# Redesigning a nanobody against glucose 1-dehydrogenase

Our target was glucose 1-dehydrogenase: MYDFENTVALVTGAGSGIGRATATRFAAEGATVVVADIDTTGGPATVEQIAADDGDATFVEVDTSESDSIAALVEATLDEYGRLDYAVNNAAIGNTPAPLPEIDEDEWARVLDVNQTGVWAGMKHEIPALSDSGGGAIVNVSSKAGLRGSPGRSPYAASKHGVVGLTRTAALETATEGVRVNAVCPTIVETPALASMSEAERTAVVEEVPMERAASPDEVASAVVWLCSDEASFVTGHALPVDGGETQQ

Our starting nanobody, numbered sequentially along the chain, was: QVQLVESGGGSVQPGESLRLSCQASGRNYFVNVMAWYRQAPGKQRELVARIGYAGKTKYGDSAWGRFTISRDNTRNTVYLQMTSLNVEDTAVYYCNGLNLDDDQQFNPYFYWGRGTQVTVSS

Predicted complex (target, then binder):
Amino acid sequence: MYDFENTVALVTGAGSGIGRATATRFAAEGATVVVADIDTTGGPATVEQIAADDGDATFVEVDTSESDSIAALVEATLDEYGRLDYAVNNAAIGNTPAPLPEIDEDEWARVLDVNQTGVWAGMKHEIPALSDSGGGAIVNVSSKAGLRGSPGRSPYAASKHGVVGLTRTAALETATEGVRVNAVCPTIVETPALASMSEAERTAVVEEVPMERAASPDEVASAVVWLCSDEASFVTGHALPVDGGETQQ
Amino acid sequence: QVQLVESGGGSVQPGESLRLSCQASGRNYFVNVMAWYRQAPGKQRELVARIGYAGKTKYGDSAWGRFTISRDNTRNTVYLQMTSLNVEDTAVYYCNGLNLDDDQQFNPYFYWGRGTQVTVSS
Repeated sequence: MYDFENTVALVTGAGSGIGRATATRFAAEGATVVVADIDTTGGPATVEQIAADDGDATFVEVDTSESDSIAALVEATLDEYGRLDYAVNNAAIGNTPAPLPEIDEDEWARVLDVNQTGVWAGMKHEIPALSDSGGGAIVNVSSKAGLRGSPGRSPYAASKHGVVGLTRTAALETATEGVRVNAVCPTIVETPALASMSEAERTAVVEEVPMERAASPDEVASAVVWLCSDEASFVTGHALPVDGGETQQ
Repeated sequence: QVQLVESGGGSVQPGESLRLSCQASGRNYFVNVMAWYRQAPGKQRELVARIGYAGKTKYGDSAWGRFTISRDNTRNTVYLQMTSLNVEDTAVYYCNGLNLDDDQQFNPYFYWGRGTQVTVSS
């Protein structure tokens, strides 16, 4: 149990999956949560789930490919709550798998815009807000694809390696301001689509995972919240695999 | 989108060999993991062998030591070399492809061929 009472956490991509689980976990530990997403159905649904458990949350629409949208998100957070203590940059998109020479140029640009540039722009606006609030923590959601190669996924892998590079650089620059910056690098995470597959198909999907299963969204959220907590007070600049051992092979 | 077409099945006598092939087709398409499964009458479909894009292999228990999977990425083709065949190897052999969209998108794509019959009888 962590004590996040009187803190404000901002989570992007919080309308579903890892982002929703992370927002929900922050709220369960006592934080006020800004649920940020481009999805104007999933975002409010996350807020309703948190409210149903007596948590505090609000929804703010954001397009993380647009720096001005991120600036407005951080401004709205400060206007409403007067502080920012934790930021989780989680919004991302994938690419249609193809060999590197066959990757569509527009798809390349779009994946880089959302996954890499969006994290940079997030931190650009979040770091001053965190520092002005007396410090805090950022967690960037990278991927196993940020730690090793992934055939067919060159834009995604490039963008997620870029997130790790940004994490390390930001951590060094912010260390004396009391702002810690880390990344989590998940493997495949449980979804309704994965849960609906045959046992043979689920086995094939997780074949490369030594623990022989998908991570739950809650398992990734637990790592994120730990990295933001006092329990991780000397941890900064780290890219933490949450992957059941997959990248250690 | 991706079409998997198997070939090389047929009837053989115990102790003989067969080579199955499966070609993935489609404009600008990629299959990260390719595999062979088989299904004998009245039994569940089981893994025979799988191979990743970079050549890492895994074999099912029934295939160990007798079958070899390989792939040619320039032709988008996977092969199964079967040797020392016995009557228990009689089955429909299915080509399978698997792409994980990404580790956060949660939509793995499975592609199945129509299958090719292998019959081992004396």

Every structure and binding change here came from computational prediction rather than measurement.

## p.Asn32Asp + p.Asp102Glu

Following p.Asn32Asp + p.Asp102Glu, predicted binding was enhanced. In the binder's CDR1, Asn32 had only grazed target Pro151, whereas Asp32 formed a salt bridge with target Arg153. In CDR3, position 102 stayed marginal despite its longer side chain. The new charge pair seemed the likelier contributor, though the substitutions came together. This variant became the template, the design on which we built next.

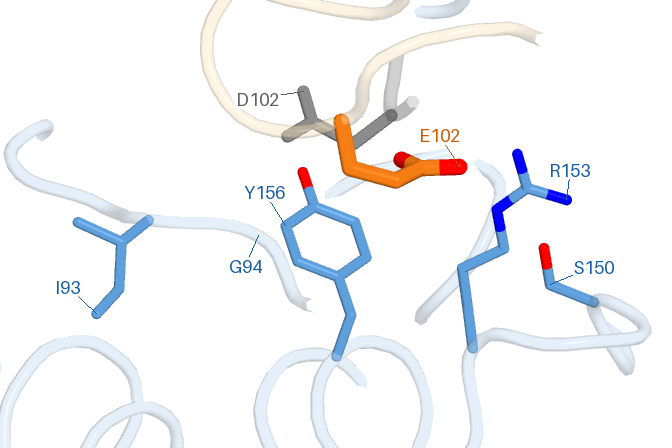
Binder p.Asp102Glu, old side chain gray and new orange, with target Ser150, Arg153 and Tyr156 in blue. The close-ups each come from a single predicted structure, whose polar contacts are dashed; some don't hold up in repeat predictions, and the text doesn't count them.

## p.Tyr29Phe + p.Asp32Tyr + p.Arg50Ser

Together, p.Tyr29Phe + p.Asp32Tyr + p.Arg50Ser left the modelled hold far looser than the template's. Without a hydroxyl, Phe29 lost the hydrogen bond to target Glu102. Tyr32 lay against target Pro97 and hydrogen-bonded to Arg153, but offered no charge. In CDR2, the short Ser50 gave up the salt bridge to target Glu207, as did binder Lys58. Losing these polar pairings plausibly outweighed the new packing.

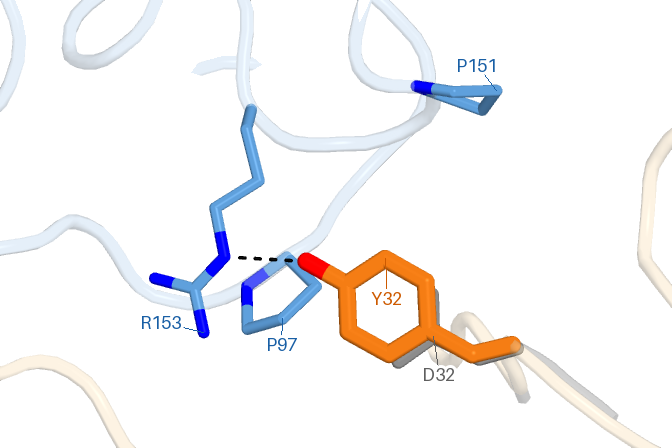
Binder p.Asp32Tyr with target Pro97, Pro151 and Arg153.

## p.Ala54Leu

In predicted binding, p.Ala54Leu was an improvement over the template. This CDR2 alanine had made no lasting contact, while leucine reached target Pro151. Covering that nonpolar ring apparently helped, even though binder Lys58 lost its salt bridge to target Glu207. We carried Leu54 forward.

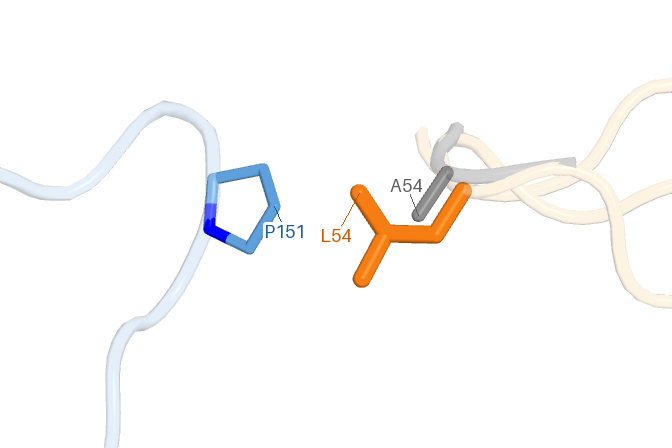
Binder p.Ala54Leu with target Pro151.

## p.Leu98Ile

After p.Leu98Ile, computed binding was reduced. In CDR3, Leu98 had rested against Ala204 and Val205 on a target helix. Isoleucine scarcely reached them, and the binder shifted. Since the two side chains are equal in size, the likely problem was shape, with isoleucine branching closer to the backbone.

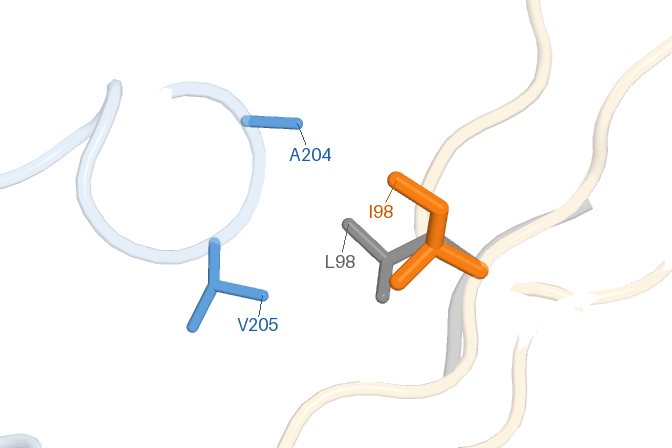
Binder p.Leu98Ile with target Ala204 and Val205.

## p.Pro108Ala

The substitution p.Pro108Ala left the predicted hold about as it was. Proline had touched target Met197 and Val205, and alanine kept only Met197. Elsewhere in CDR3, gains such as binder Phe106 meeting target Val189 may have compensated. The template stayed unchanged.

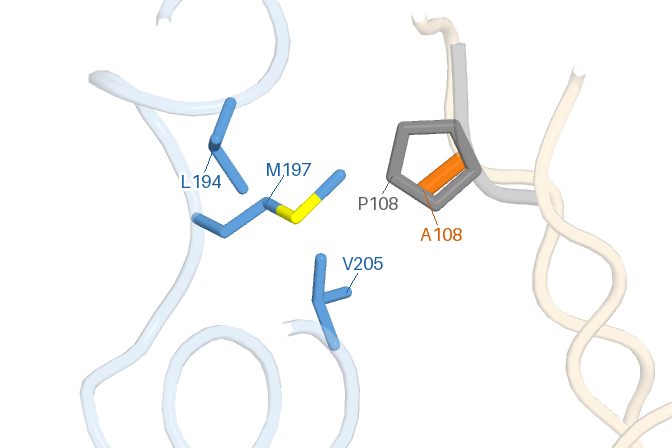
Binder p.Pro108Ala with target Leu194, Met197 and Val205.

## p.Asp32Asn + p.Gln104Pro + p.Asn107Lys

For modelled binding, p.Asp32Asn + p.Gln104Pro + p.Asn107Lys was a large step backward. Neutral Asn32 lost the salt bridge to target Arg153. Binder Gln104 had hydrogen-bonded to the backbone of target Asn90, and binder Asn107 to target Thr191, but neither replacement found a stable partner. The pose moved, and proline may also have constrained CDR3, although we could not separate these effects.

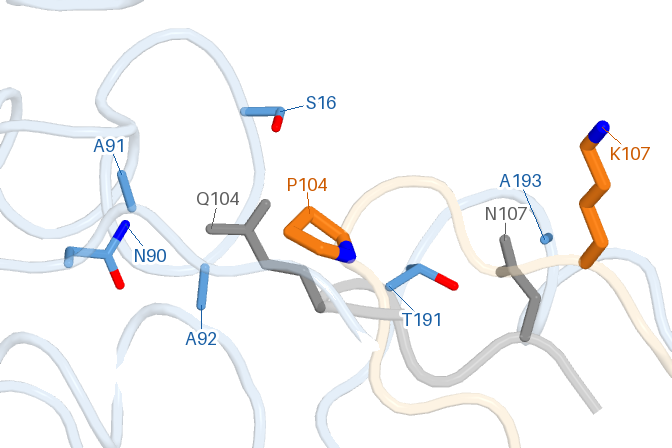
Binder p.Gln104Pro + p.Asn107Lys with target Asn90, Ala92 and Thr191.

## p.Leu100Asp + p.Gln105Arg

Following p.Leu100Asp + p.Gln105Arg, predicted binding fell. Position 100 kept its hydrogen bond to target Arg153, which ran through the binder's backbone. Arg105 traded glutamine's bond with target Ser16 for one to the backbone of target Ala92. The contacts did not readily explain the decline, though drawing new charges out of water might have been costly.

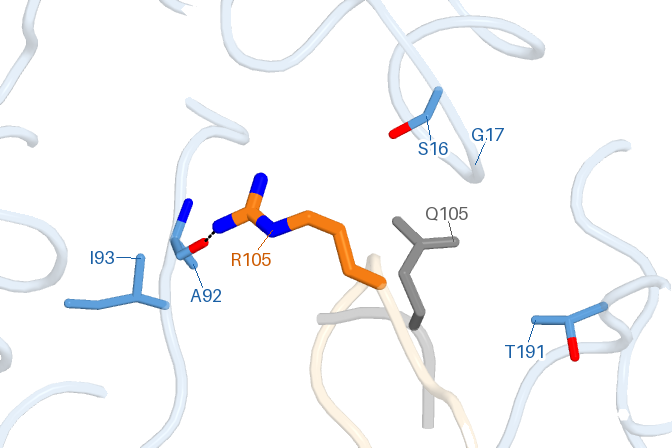
Binder p.Gln105Arg with target Ser16 and Ala92.

## p.Arg50His + p.Asp103Phe + p.Gln105Ser

With p.Arg50His + p.Asp103Phe + p.Gln105Ser, the computed hold was looser than the template's. His50 met target Thr203 and Ala204 but lost the salt bridge to Glu207. Phe103 leaned on target Tyr156 in place of aspartate's hydrogen bond to the target's Gly94 backbone, and Ser105 fell short of target Ser16. Again, added packing seemed a poor exchange for polar partners.

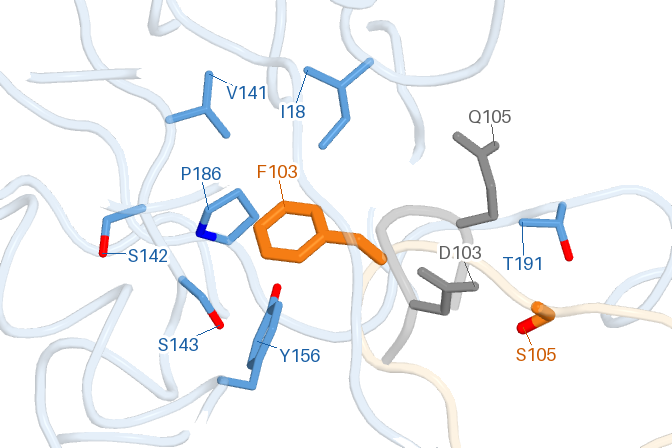
Binder p.Asp103Phe + p.Gln105Ser with target Ile18, Ser143 and Tyr156, the old binder overlaid on the new pose.

## p.Phe30Ile + p.Lys56Tyr

In terms of predicted binding, p.Phe30Ile + p.Lys56Tyr was a setback. Ile30 gained a backbone hydrogen bond with target Pro97 and contact with Pro99, but lost phenylalanine's contact with Pro151. Tyr56 settled against target Glu207, giving up lysine's salt bridge to Glu208. Binder Tyr29 also lost its bond to target Glu102. Any of these losses could have mattered.

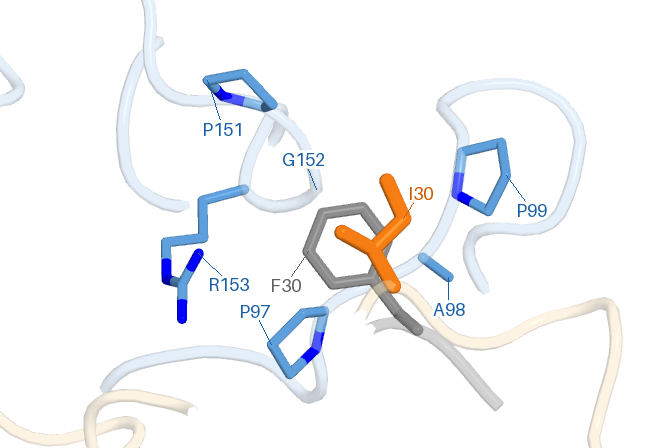
Binder p.Phe30Ile with target Pro97, Ala98, Pro99, Pro151 and Gly152.

## p.Leu54Phe + p.Asp101Ser

After p.Leu54Phe + p.Asp101Ser, modelled binding was essentially unaltered. Phe54 covered target Pro151 as leucine had, suggesting that either hydrophobic side chain could serve. Ser101 reached target Ile188, whereas aspartate had lacked a regular partner, but the pose shifted and binder Phe106 lost that same residue. We kept the template.

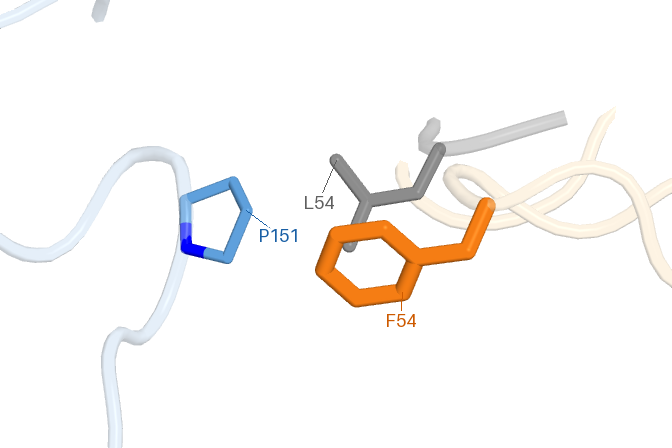
Binder p.Leu54Phe with target Pro151.

## p.Asn28Val + p.Asp103Asn + p.Pro108Leu

The combination p.Asn28Val + p.Asp103Asn + p.Pro108Leu loosened the predicted hold. Val28 lost contact with target Thr96, Asn103 bonded to target Tyr156 instead of Gly94, and Leu108 exchanged target Val205 for Leu194 while keeping Met197. The binder moved, and its Tyr29 and Gln104 lost hydrogen bonds, so the cost may have been spread across the interface.

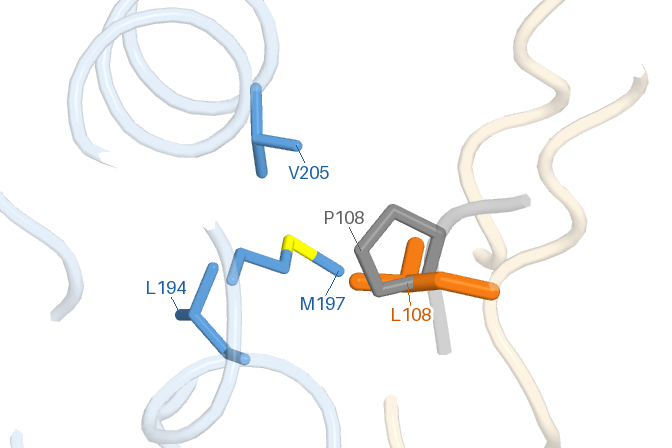
Binder p.Pro108Leu with target Leu194, Met197 and Val205.

## p.Leu100Phe + p.Asp103Gly + p.Pro108Ala

In computed binding, p.Leu100Phe + p.Asp103Gly + p.Pro108Ala was an advance on the template. Phe100 kept the backbone bond to target Arg153 and added contact with Val205. Gly103 gave up the bond to target Gly94, and Ala108 only brushed target Met197 and Val205. Meanwhile, binder Phe106 gained contact with Val205 and a backbone hydrogen bond to target Thr191.

Perhaps the smaller residues let CDR3 settle its aromatic rings against the target. Ala108 alone had been neutral, but no variant isolated the other two. All three entered the template.

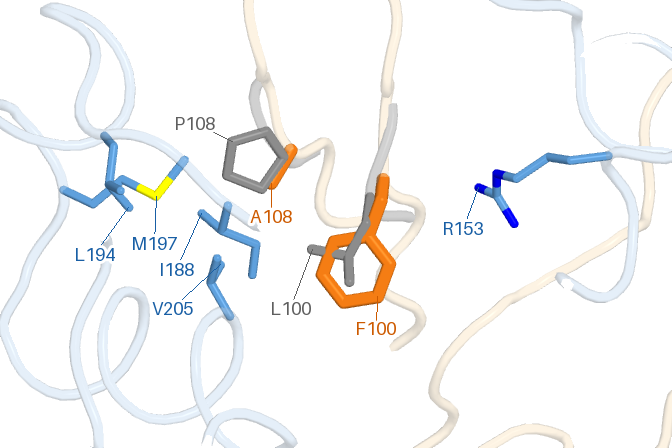
Binder p.Leu100Phe + p.Pro108Ala with target Arg153, Met197 and Val205.

## p.Gln104Arg

Following p.Gln104Arg, expected binding was about the same. Arginine replaced a hydrogen bond to the backbone of target Ala92 with a salt bridge to target Asp37. That pairing may merely have repaid the lost bond and the cost of ordering a long side chain. The template kept Gln104.

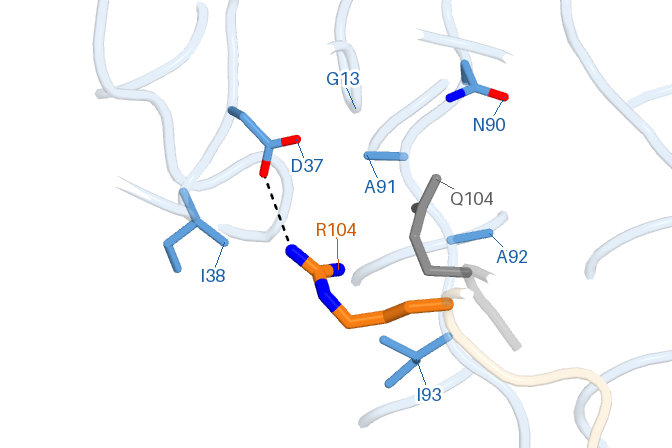
Binder p.Gln104Arg with target Asp37 and Ala92.

## p.Phe100Val + p.Phe106Val

The pair p.Phe100Val + p.Phe106Val left the modelled hold looser. Val100 retained the backbone bond to target Arg153, and Val106 still touched target Ile188. However, neither reached target Val205, and the bond to target Thr191 disappeared. This suggested that at least one position needed reach as well as hydrophobicity.

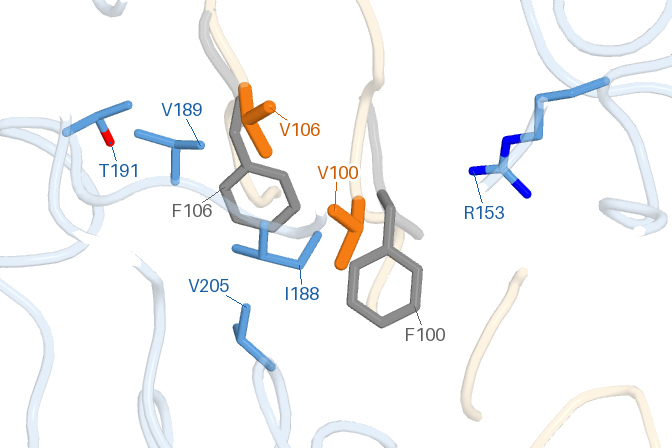
Binder p.Phe100Val + p.Phe106Val with target Arg153, Ile188, Thr191 and Val205.

## The final design and what the predictions favor

The best design carried p.Asn32Asp + p.Ala54Leu + p.Leu100Phe + p.Asp102Glu + p.Asp103Gly + p.Pro108Ala. It was predicted to bind far better than the start, with a confidently modelled interface.

Its sequence was: QVQLVESGGGSVQPGESLRLSCQASGRNYFVDVMAWYRQAPGKQRELVARIGYLGKTKYGDSAWGRFTISRDNTRNTVYLQMTSLNVEDTAVYYCNGLNFDEGQQFNAYFYWGRGTQVTVSS

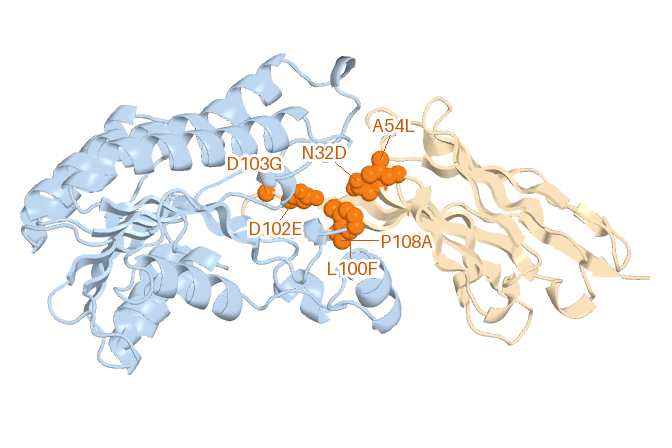
The final complex, with the target pale blue, the binder pale orange and side chains that differ from the start as orange spheres.

So what did this target want? The predictions favored complementary charges: binder Asp32 facing target Arg153, and binder Arg50 and Lys56 facing target Glu207 and Glu208. They also favored nonpolar cover, with binder Phe30 and Leu54 on target Pro151, and binder Leu98, Phe100, Phe106 and Phe110 around target Val205. The best design combined these with Tyr29's hydrogen bond to target Glu102 and small residues at binder positions 103 and 108.

The predictions disfavored isoleucine at binder position 98. On evidence from combined substitutions only, they also argued against removing those charge pairs, shrinking Phe100 and Phe106 to valine, or stripping CDR3 of its hydrogen bonds without replacing them.